The target is HI_1558, a bacterial protein of the UPF0162 family. The site is a surface of loops and helices that mixes aromatic and charged side chains, and the binder is a nanobody.

Target: MKYYRRALYDKFVHFYLVISDDGSSEAQLRGKMGGLVRKARKKISPDWPKEEQIHQLLQLFYGDWGFHCDPEDYFYARNLYLPYVFEHRQGMPVTLGAMVFYLAEALDLPIYPVNFPTQLILRAEVRDEVAFIDPWDGTYISQEKLQQLYEGAFGFGAKIQPEELDRADLSLLYSRFEQLAKNALIREEHNDMAYHYIKNLMITDAENPYHIRDRGLVLAQMGAYPSALKDLEFFVEHCPKDPTAAFIRTQLLELKGEINKDTFPLH

Starting nanobody: QVQLVESGGGLVRTGGSLRLSCAASGSILGSSIFKWYRQAPGLQREWIATILSTGKVYYASSVEGRFTGSRENEETVYLYLNNLEPEDTAVYYCEVGITDTGEIYWGQGTQVTVSS

The predicted pose of the binder on its target:
Amino acid sequence: MKYYRRALYDKFVHFYLVISDDGSSEAQLRGKMGGLVRKARKKISPDWPKEEQIHQLLQLFYGDWGFHCDPEDYFYARNLYLPYVFEHRQGMPVTLGAMVFYLAEALDLPIYPVNFPTQLILRAEVRDEVAFIDPWDGTYISQEKLQQLYEGAFGFGAKIQPEELDRADLSLLYSRFEQLAKNALIREEHNDMAYHYIKNLMITDAENPYHIRDRGLVLAQMGAYPSALKDLEFFVEHCPKDPTAAFIRTQLLELKGEINKDTFPLH
Amino acid sequence: QVQLVESGGGLVRTGGSLRLSCAASGSILGSSIFKWYRQAPGLQREWIATILSTGKVYYASSVEGRFTGSRENEETVYLYLNNLEPEDTAVYYCEVGITDTGEIYWGQGTQVTVSS
């Protein structure tokens, strides 16, 4: 259980340590969650029914402690930075969901992450029933609403598969977070942070074409055009049917134009 | 790649109403969050509303009670502008964010002009 509880939160700690190049903050970030666990244990009696404990945890986290998503800035990369999340009580559903999961596990509450195809959600398992929780604000989501979300993403008549509502495979959640973080850093042109993060991810996955694609995009933003070209060519060669391939081919044409200017500058 | 097209802008008298729409073309794989902004001449862009994939809507205080956002599906949202005043004159922009990937797209805008 300790491994499972910390598995999501530790990914956000690791992410921040890599992009900030600040190893000294690790103990403080872990201590902050320990502090929240102690506060929750003072307010939530283990003698209450599990439903009541879950309700009180959600009210405490989203209400009294004021953790929230900002509807104006919801995709800003800073919402993934744990020090920012603690200081401003503001995050993304993925950061807040990980913190709620941590607290629930520490309190022995049956709340689990779900890798729903369109977004991260949480599930509460009480009295042989399952309820779903939106990490955005801690409100419950009906199965009818989940079906509507699913059809919106996959077409009218598409049906949720039972396993898509199960307790998440953590590796799939990690991949979702990693891609979301890379996209946020690249979009905001935090190029040094993005490069360090991608380089770190590639330590154990050096030939992942999506990491290479994203490194190529960062290199292009940094003006390292020959290296960017190499990476982006690798991606379109290995993933020619990927939905992003058409966009990447456009980037390749622009890069080739930039390299040719450098090759023939003085005529 | 997602392209957004805003429509429904135009000229309206003070106290009038308009319905703006924002439609995404291309593939939206996953759930989406739409935002409305406006920008008046010489001013900074102002956030107006956010429409979550669940259909929940948040409003800026400047328009709460007068404007209503709604979602038809993952690709189309509306903004109902009621009791319009000359101060509401602006170009209204739509933005979509893909919740699974964090990709963000935005449109070219639609002009709203409120005459006295």
């Amino acid at each position: 259980m300790k491994y499972y509880r910390r598995a999501l939160y530790d990914k956000f700690v690791h992410f921040y340590l890599v992009i900030s190049d600040d190893g000294s903050s690790e103990a403080q970030l872990r201590g902050k969650m320990g502090g929240l666990v102690r506060k929750a244990r003072k307010k939530i009696s283990p003698d209450w029914p599990k439903e009541e404990q879950i309700h009180q945890l959600l009210q405490l986290f989203y209400g009294d402690w004021g953790f929230h998503c900002d509807p104006e800035d919801y995709f800003y990369a800073r919402n993934l930075y744990l020090p920012y999340v603690f200081e401003h009580r503001q995050g993304m559903p993925v950061t807040l969901g990980a913190m709620v999961f941590y607290l629930a596990e520490a309190l022995d509450l049956p709340i689990y992450p779900v890798n729903f195809p369109t977004q991260l959600i949480l599930r509460a398992e009480v009295r042989d029933e399952v309820a779903f929780i939106d990490p955005w604000d801690g409100t419950y989501i009906s199965q009818e609403k989940l079906q509507q979300l699913y059809e919106g993403a996959f077409g009218f008549g598409a049906k949720i598969q039972p396993e898509e509502l199960d307790r998440a495979d953590l590796s799939l959640l990690y991949s979702r977070f990693e891609q979301l973080a890379k996209n946020a850093l690249i979009r905001e042109e935090h190029n040094d942070m993005a490069y360090h993060y991608i380089k770190n991810l590639m330590i154990t996955d050096a030939e992942n074409p999506y990491h290479i694609r994203d490194r190529g995009l960062v290199l292009a933003q940094m003006g390292a055009y020959p290296s960017a070209l190499k990476d982006l060519e690798f991606f379109v060669e290995h993933c020619p049917k990927d939905p992003t391939a058409a966009f990447i081919r456009t980037q390749l044409l622009e890069l080739k134009g930039e390299i040719n200017k450098d090759t023939f500058p003085l005529h | 790649q997602v392209q957004l097209v805003e429509s429904g802008g135009g000229l309206v008298r003070t106290g009038g109403s308009l319905r703006l729409s924002c439609a995404a073309s291309g593939s939206i794989l996953g759930s989406s969050i739409f935002k409305w902004y406006r920008q008046a001449p010489g001013l900074q862009r102002e956030w107006i509303a956010t429409i979550l994939s669940t259909g929940k809507v948040y409003y800026a205080s400047s328009v709460e009670g007068r404007f209503t956002g709604s979602r038809e599906n993952e690709e189309t949202v509306y903004l109902y502008l009621n009791n319009l005043e000359p101060e509401d004159t602006a170009v209204y922009y739509c933005e979509v964010g893909i919740t699974d990937t964090g990709e963000i797209y935005w449109g070219q805008g639609t002009q709203v002009t409120v005459s006295s």

Numbering is sequential along each chain, not an antibody scheme. The structures are computed, so every effect on binding is a prediction, not a measurement. Each trial makes substitutions in the parent, the best design so far, and only an improvement replaces it.

## Trial 1: Y58F and D100N

Binder Y58, in CDR2, rests on target P71 and W136 and hydrogen-bonds to W136. D100, in CDR3, forms a salt bridge with target R176. What happens to affinity with Y58F and D100N?

Prediction: Affinity rises, and both carry forward.

F58 keeps the ring contacts without the hydrogen bond. N100 hydrogen-bonds to R176 and the target's P117 backbone, and binder I33 reaches target F75. Neutral partners may suit this spot, though either substitution could be responsible.

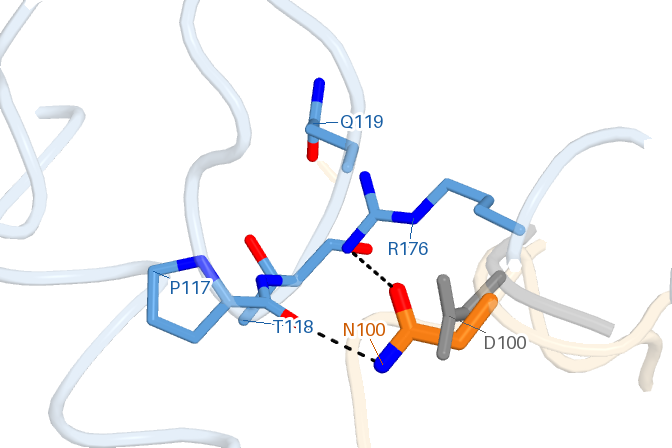
D100N near target P117 and R176, with the old side chain gray, the new one orange and target residues blue. In every panel, a dashed line is a polar contact in that particular model; the text counts only contacts that most of the models share.

## Trial 2: G97S and G102L

In CDR3, G97 grazes target F75, and the G102 backbone hydrogen-bonds to target R187. Are G97S and G102L likely to reinforce the interaction?

Prediction: No, they likely undermine it.

S97 hydrogen-bonds to target Y74 and L102 meets target L180, but binder I33 loses F75. The loop may need glycine's small size or flexibility.

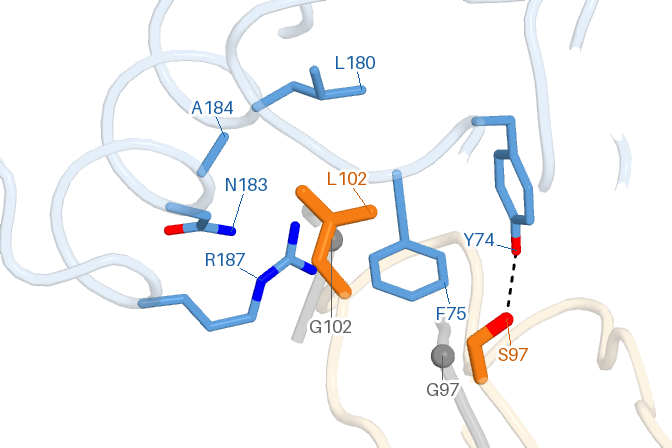
G97S and G102L near target Y74, F75, L180 and R187.

## Trial 3: I33L and T101L

I33, in CDR1, lies against target Y74 and F75. The T101 backbone, in CDR3, hydrogen-bonds to target N183. Can I order I33L with T101L without losing binding?

Prediction: No, binding likely drops sharply.

L33 keeps only Y74, while L101 retains the backbone bond and adds target Q179. Both original residues branch close to the backbone, which may help shape their loops.

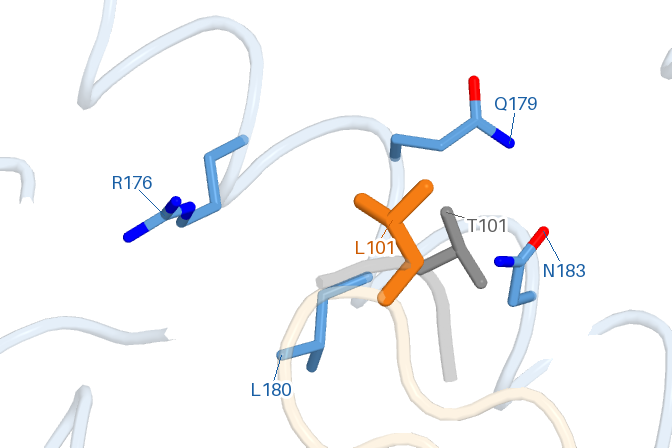
T101L near target Q179 and N183.

## Trial 4: F58Y and T101E

Binder F58 sits against target P71 and W136, and T101 holds N183 through its backbone. Do F58Y and T101E weaken or strengthen the grip?

Prediction: They weaken it.

Y58 regains its hydrogen bond to W136, but binder I33 loses F75. E101 keeps only the backbone bond, so its charge may be an uncompensated cost.

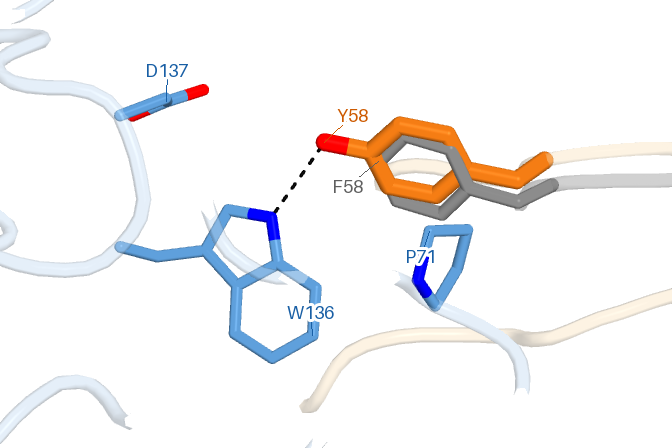
F58Y beside target P71 and W136.

## Trial 5: S31Y and T101M

S31, in CDR1, touches target T118 and hydrogen-bonds to Q119, while T101 bonds to N183. Quick check on S31Y with T101M: gain, loss or wash?

Prediction: A large loss.

Y31 lies against T118 and Q119 with a backbone bond to T118, and M101 keeps N183. Binder T99 trades its T118 hydrogen bond for contact with target Y74 and F75, and I33 loses F75. The added bulk may displace neighboring residues.

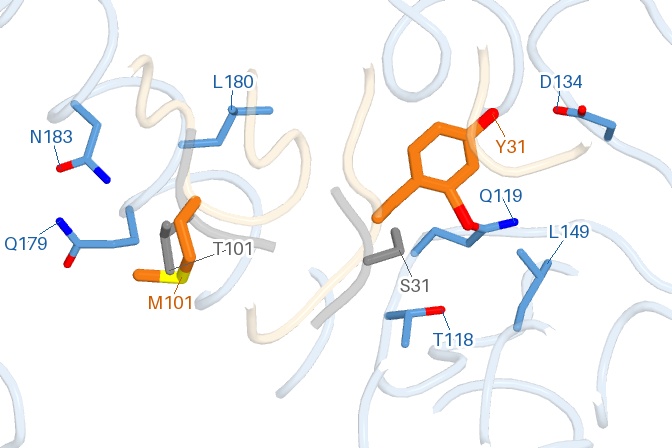
S31Y and T101M near target T118, Q119 and N183.

## Trial 6: I33L and S53H

Binder I33 contacts target Y74 and F75, and S53, in CDR2, hydrogen-bonds to Q119. How does affinity respond to I33L and S53H?

Prediction: Affinity falls.

L33 keeps both rings this time, and H53 keeps Q119 while adding target L149. The contacts do not explain the drop.

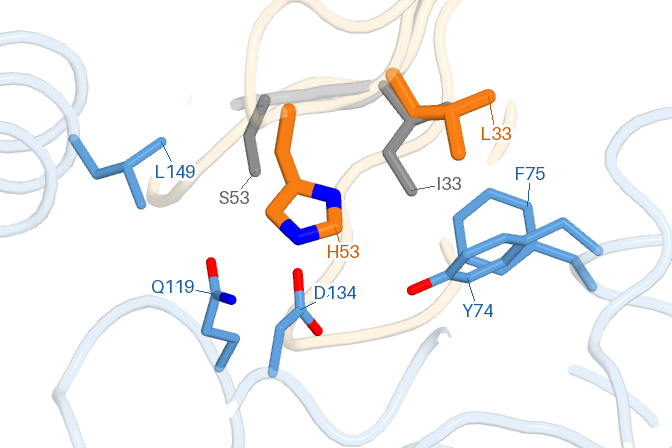
I33L and S53H near target Y74, F75, Q119 and L149.

## Trial 7: T54R and T101G

Binder T54, in CDR2, and T101 make backbone hydrogen bonds to target K145 and N183, respectively. Will T54R and T101G reinforce the interaction?

Prediction: No, they likely undermine it severely.

Both bonds survive, and R54 adds a salt bridge to target D134 and a hydrogen bond to T139. Every pair replacing T101 has fared worse, hinting that threonine supports the loop's shape.

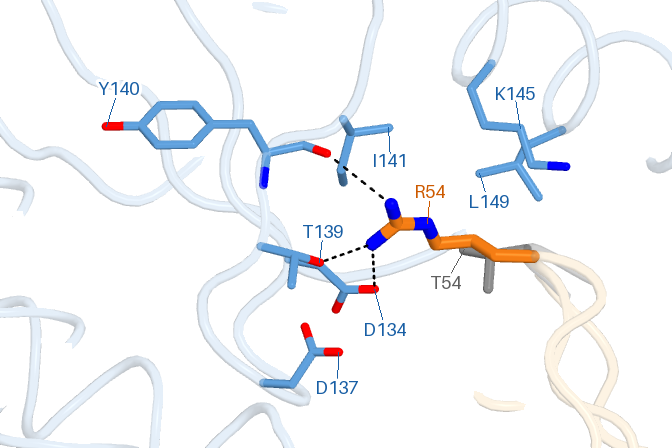
T54R near target D134, T139 and K145.

## Trial 8: G102D and I104L

The binder's G102 backbone bonds to target R187, and I104, also in CDR3, nestles against F75 and R187. Can I safely order G102D with I104L?

Prediction: No, binding likely drops steeply.

D102 gains a salt bridge to R187 and L104 keeps both neighbors, but binder I33 loses F75. The charge pair may not make up for losing glycine.

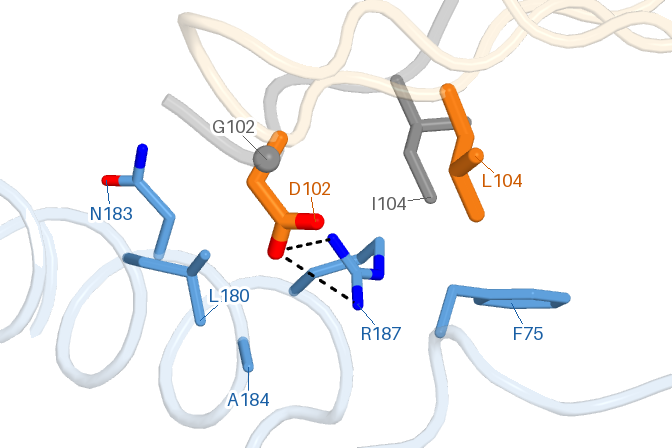
G102D and I104L near target F75 and R187.

## Trial 9: S31G and T99E

Binder S31 contacts target T118 and Q119, and T99, in CDR3, hydrogen-bonds to the T118 backbone. Do S31G and T99E loosen or tighten the grip?

Prediction: They tighten it, and both join the parent.

G31 bonds backbone to backbone with T118, and E99 settles against Q119, perhaps using room the serine vacates. Binder I33 loses F75 here too, so that contact alone does not decide outcomes.

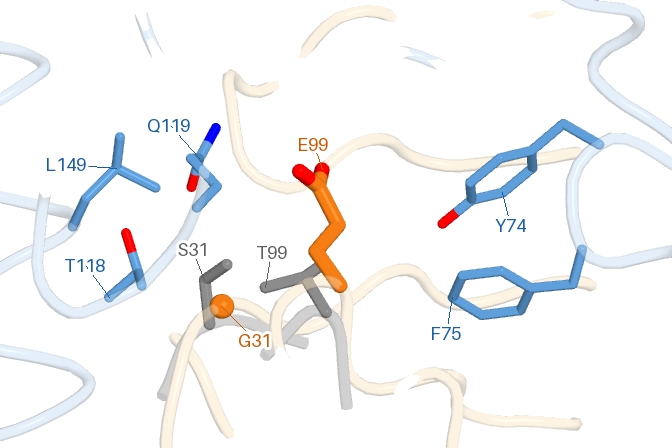
S31G and T99E near target T118 and Q119.

## Trial 10: G30R and G31K

G30, in CDR1, brushes target P117, T118 and A153, and G31 shares a backbone bond with T118. G30R with G31K: gain, loss or wash?

Prediction: A large loss.

The modeled binding position is too uncertain to read contacts from. Long, positive side chains may not fit where the backbone approaches so closely.

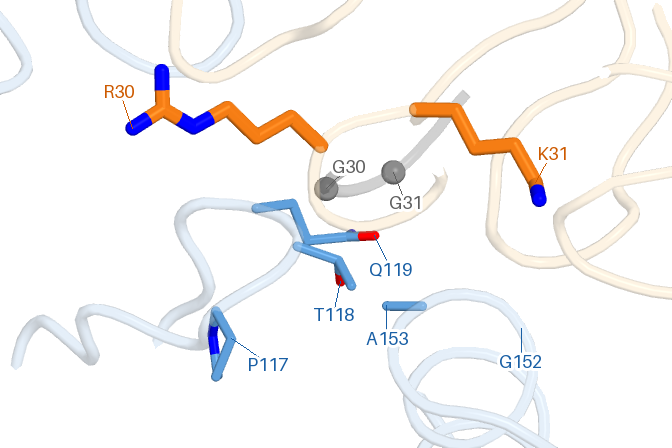
G30R and G31K near target P117, T118 and A153.

## Trial 11: V57T and N100T

V57, in CDR2, has no consistent target contact. Binder N100 touches target T118 and hydrogen-bonds to P117 and R176. What do V57T and N100T do to affinity?

Prediction: Affinity rises, and both carry forward.

T57 still lacks a consistent contact, while T100 fits against T118 and R176 without those hydrogen bonds. Binder I33 regains F75, and E99 now touches and hydrogen-bonds to target Y74. The pair may seat CDR3 better.

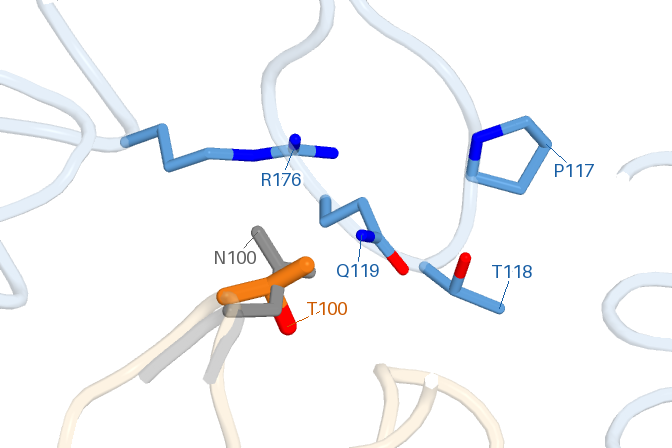
N100T near target T118 and R176.

## Trial 12: F58V and G97I

Binder F58 covers target P71 and W136, while G97 only skims F75. Are F58V and G97I likely to reinforce binding?

Prediction: No, they likely undermine it badly.

No reliable binding position emerges. Valine may be too short to replace the ring, and isoleucine may crowd the base of CDR3.

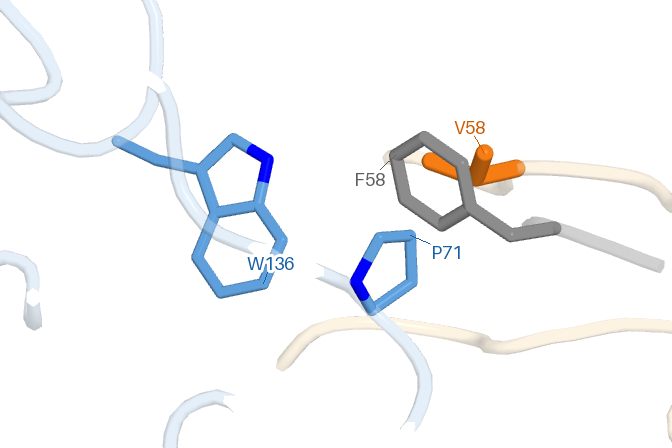
F58V beside target P71 and W136.

## Trial 13: L29P and F58Y

L29, in CDR1, lightly touches target P117, A153 and F154, and F58 rests on P71 and W136. Can I order L29P with F58Y without losing binding?

Prediction: Yes, binding should hold steady, and the parent stays.

P29 grazes only P117, and Y58 restores the W136 hydrogen bond. Unless the effects cancel, the ring seems to matter more than the hydroxyl.

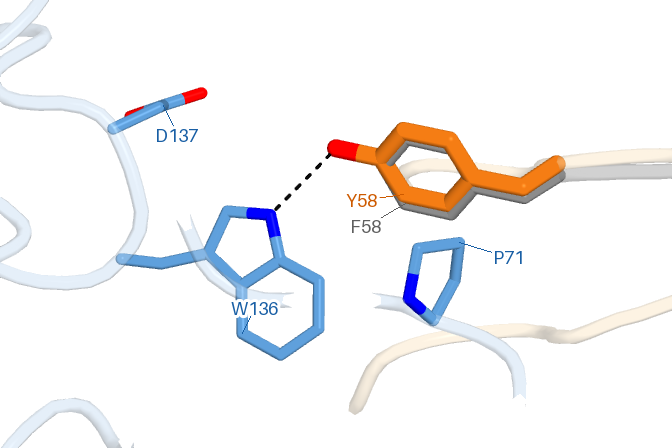
F58Y beside target P71, W136 and D137.

## Trial 14: L29M and G102T

Binder L29 skims target P117, A153 and F154, and the G102 backbone bonds to R187. Do L29M and G102T weaken or strengthen the grip?

Prediction: They weaken it greatly.

M29 leans on F154, and T102 adds target L180 and another hydrogen bond to R187, while binder E99 loses its packing against Y74. Nonpolar, charged and polar replacements all accompany losses at 102, suggesting a need for glycine.

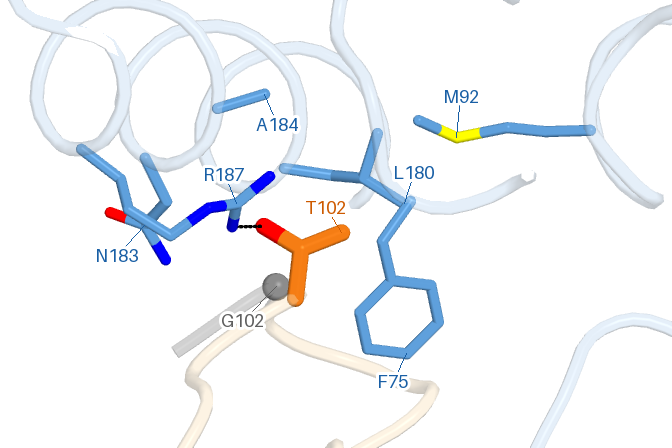
G102T near target L180 and R187.

## Trial 15: G31E and T100D

In the current parent, G31 just brushes target T118, and T100 lies against T118 and R176. G31E with T100D: gain, loss or wash?

Prediction: A large loss.

E31 bonds to the T118 backbone and contacts Q119, which binder E99 leaves for F75. D100 only grazes target Q179 and N183, with no salt bridge to R176. Acids clustered around E99 may repel one another.

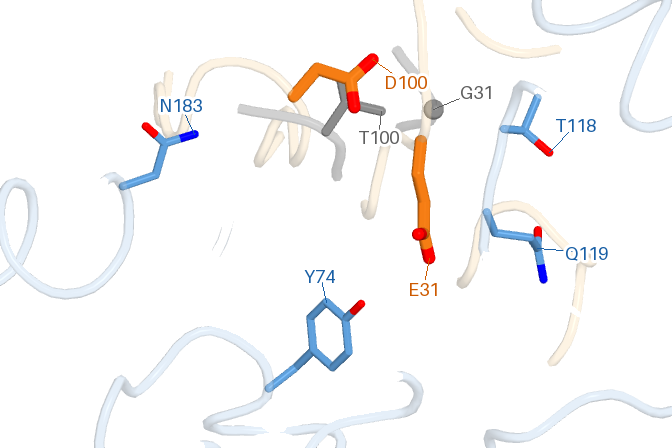
G31E and T100D near target T118, Q119 and N183, with the old binder laid onto the new pose.

## What this target wants

The best design comes from trial 11 and carries S31G, V57T, Y58F, T99E and D100T. It is predicted to bind far better than the start, with a confidently modeled interface.

Final nanobody: QVQLVESGGGLVRTGGSLRLSCAASGSILGGSIFKWYRQAPGLQREWIATILSTGKTFYASSVEGRFTGSRENEETVYLYLNNLEPEDTAVYYCEVGIETTGEIYWGQGTQVTVSS

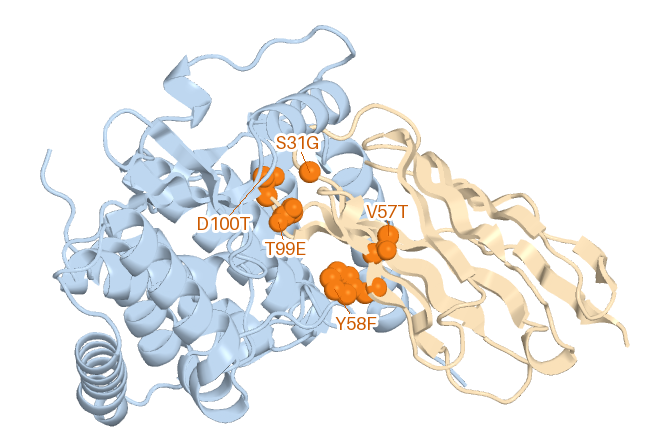
The final complex, with the target pale blue, the binder pale orange and side chains that differ from the start as orange spheres.

The predictions favor an aromatic ring at binder position 58 against target P71 and W136, supported by binder W47, T50 and L52. Isoleucines at 33 and 104 cover the target's Y74 and F75 patch. Binder K35, S53 and K56 supply polar contacts to target E72, Q119 and the D134/D137 pair, though none is tested alone.

In CDR3, the predictions favor glutamate at 99 beside target Y74 and Q119, a compact neutral threonine at 100, and T101 and G102 presenting their backbones to target N183 and R187. Because substitutions come in pairs, each preference is an inference. The models argue against bulk or charge at 31, replacing T101 or the glycines at 97 and 102, and adding salt bridges at the possible expense of loop shape.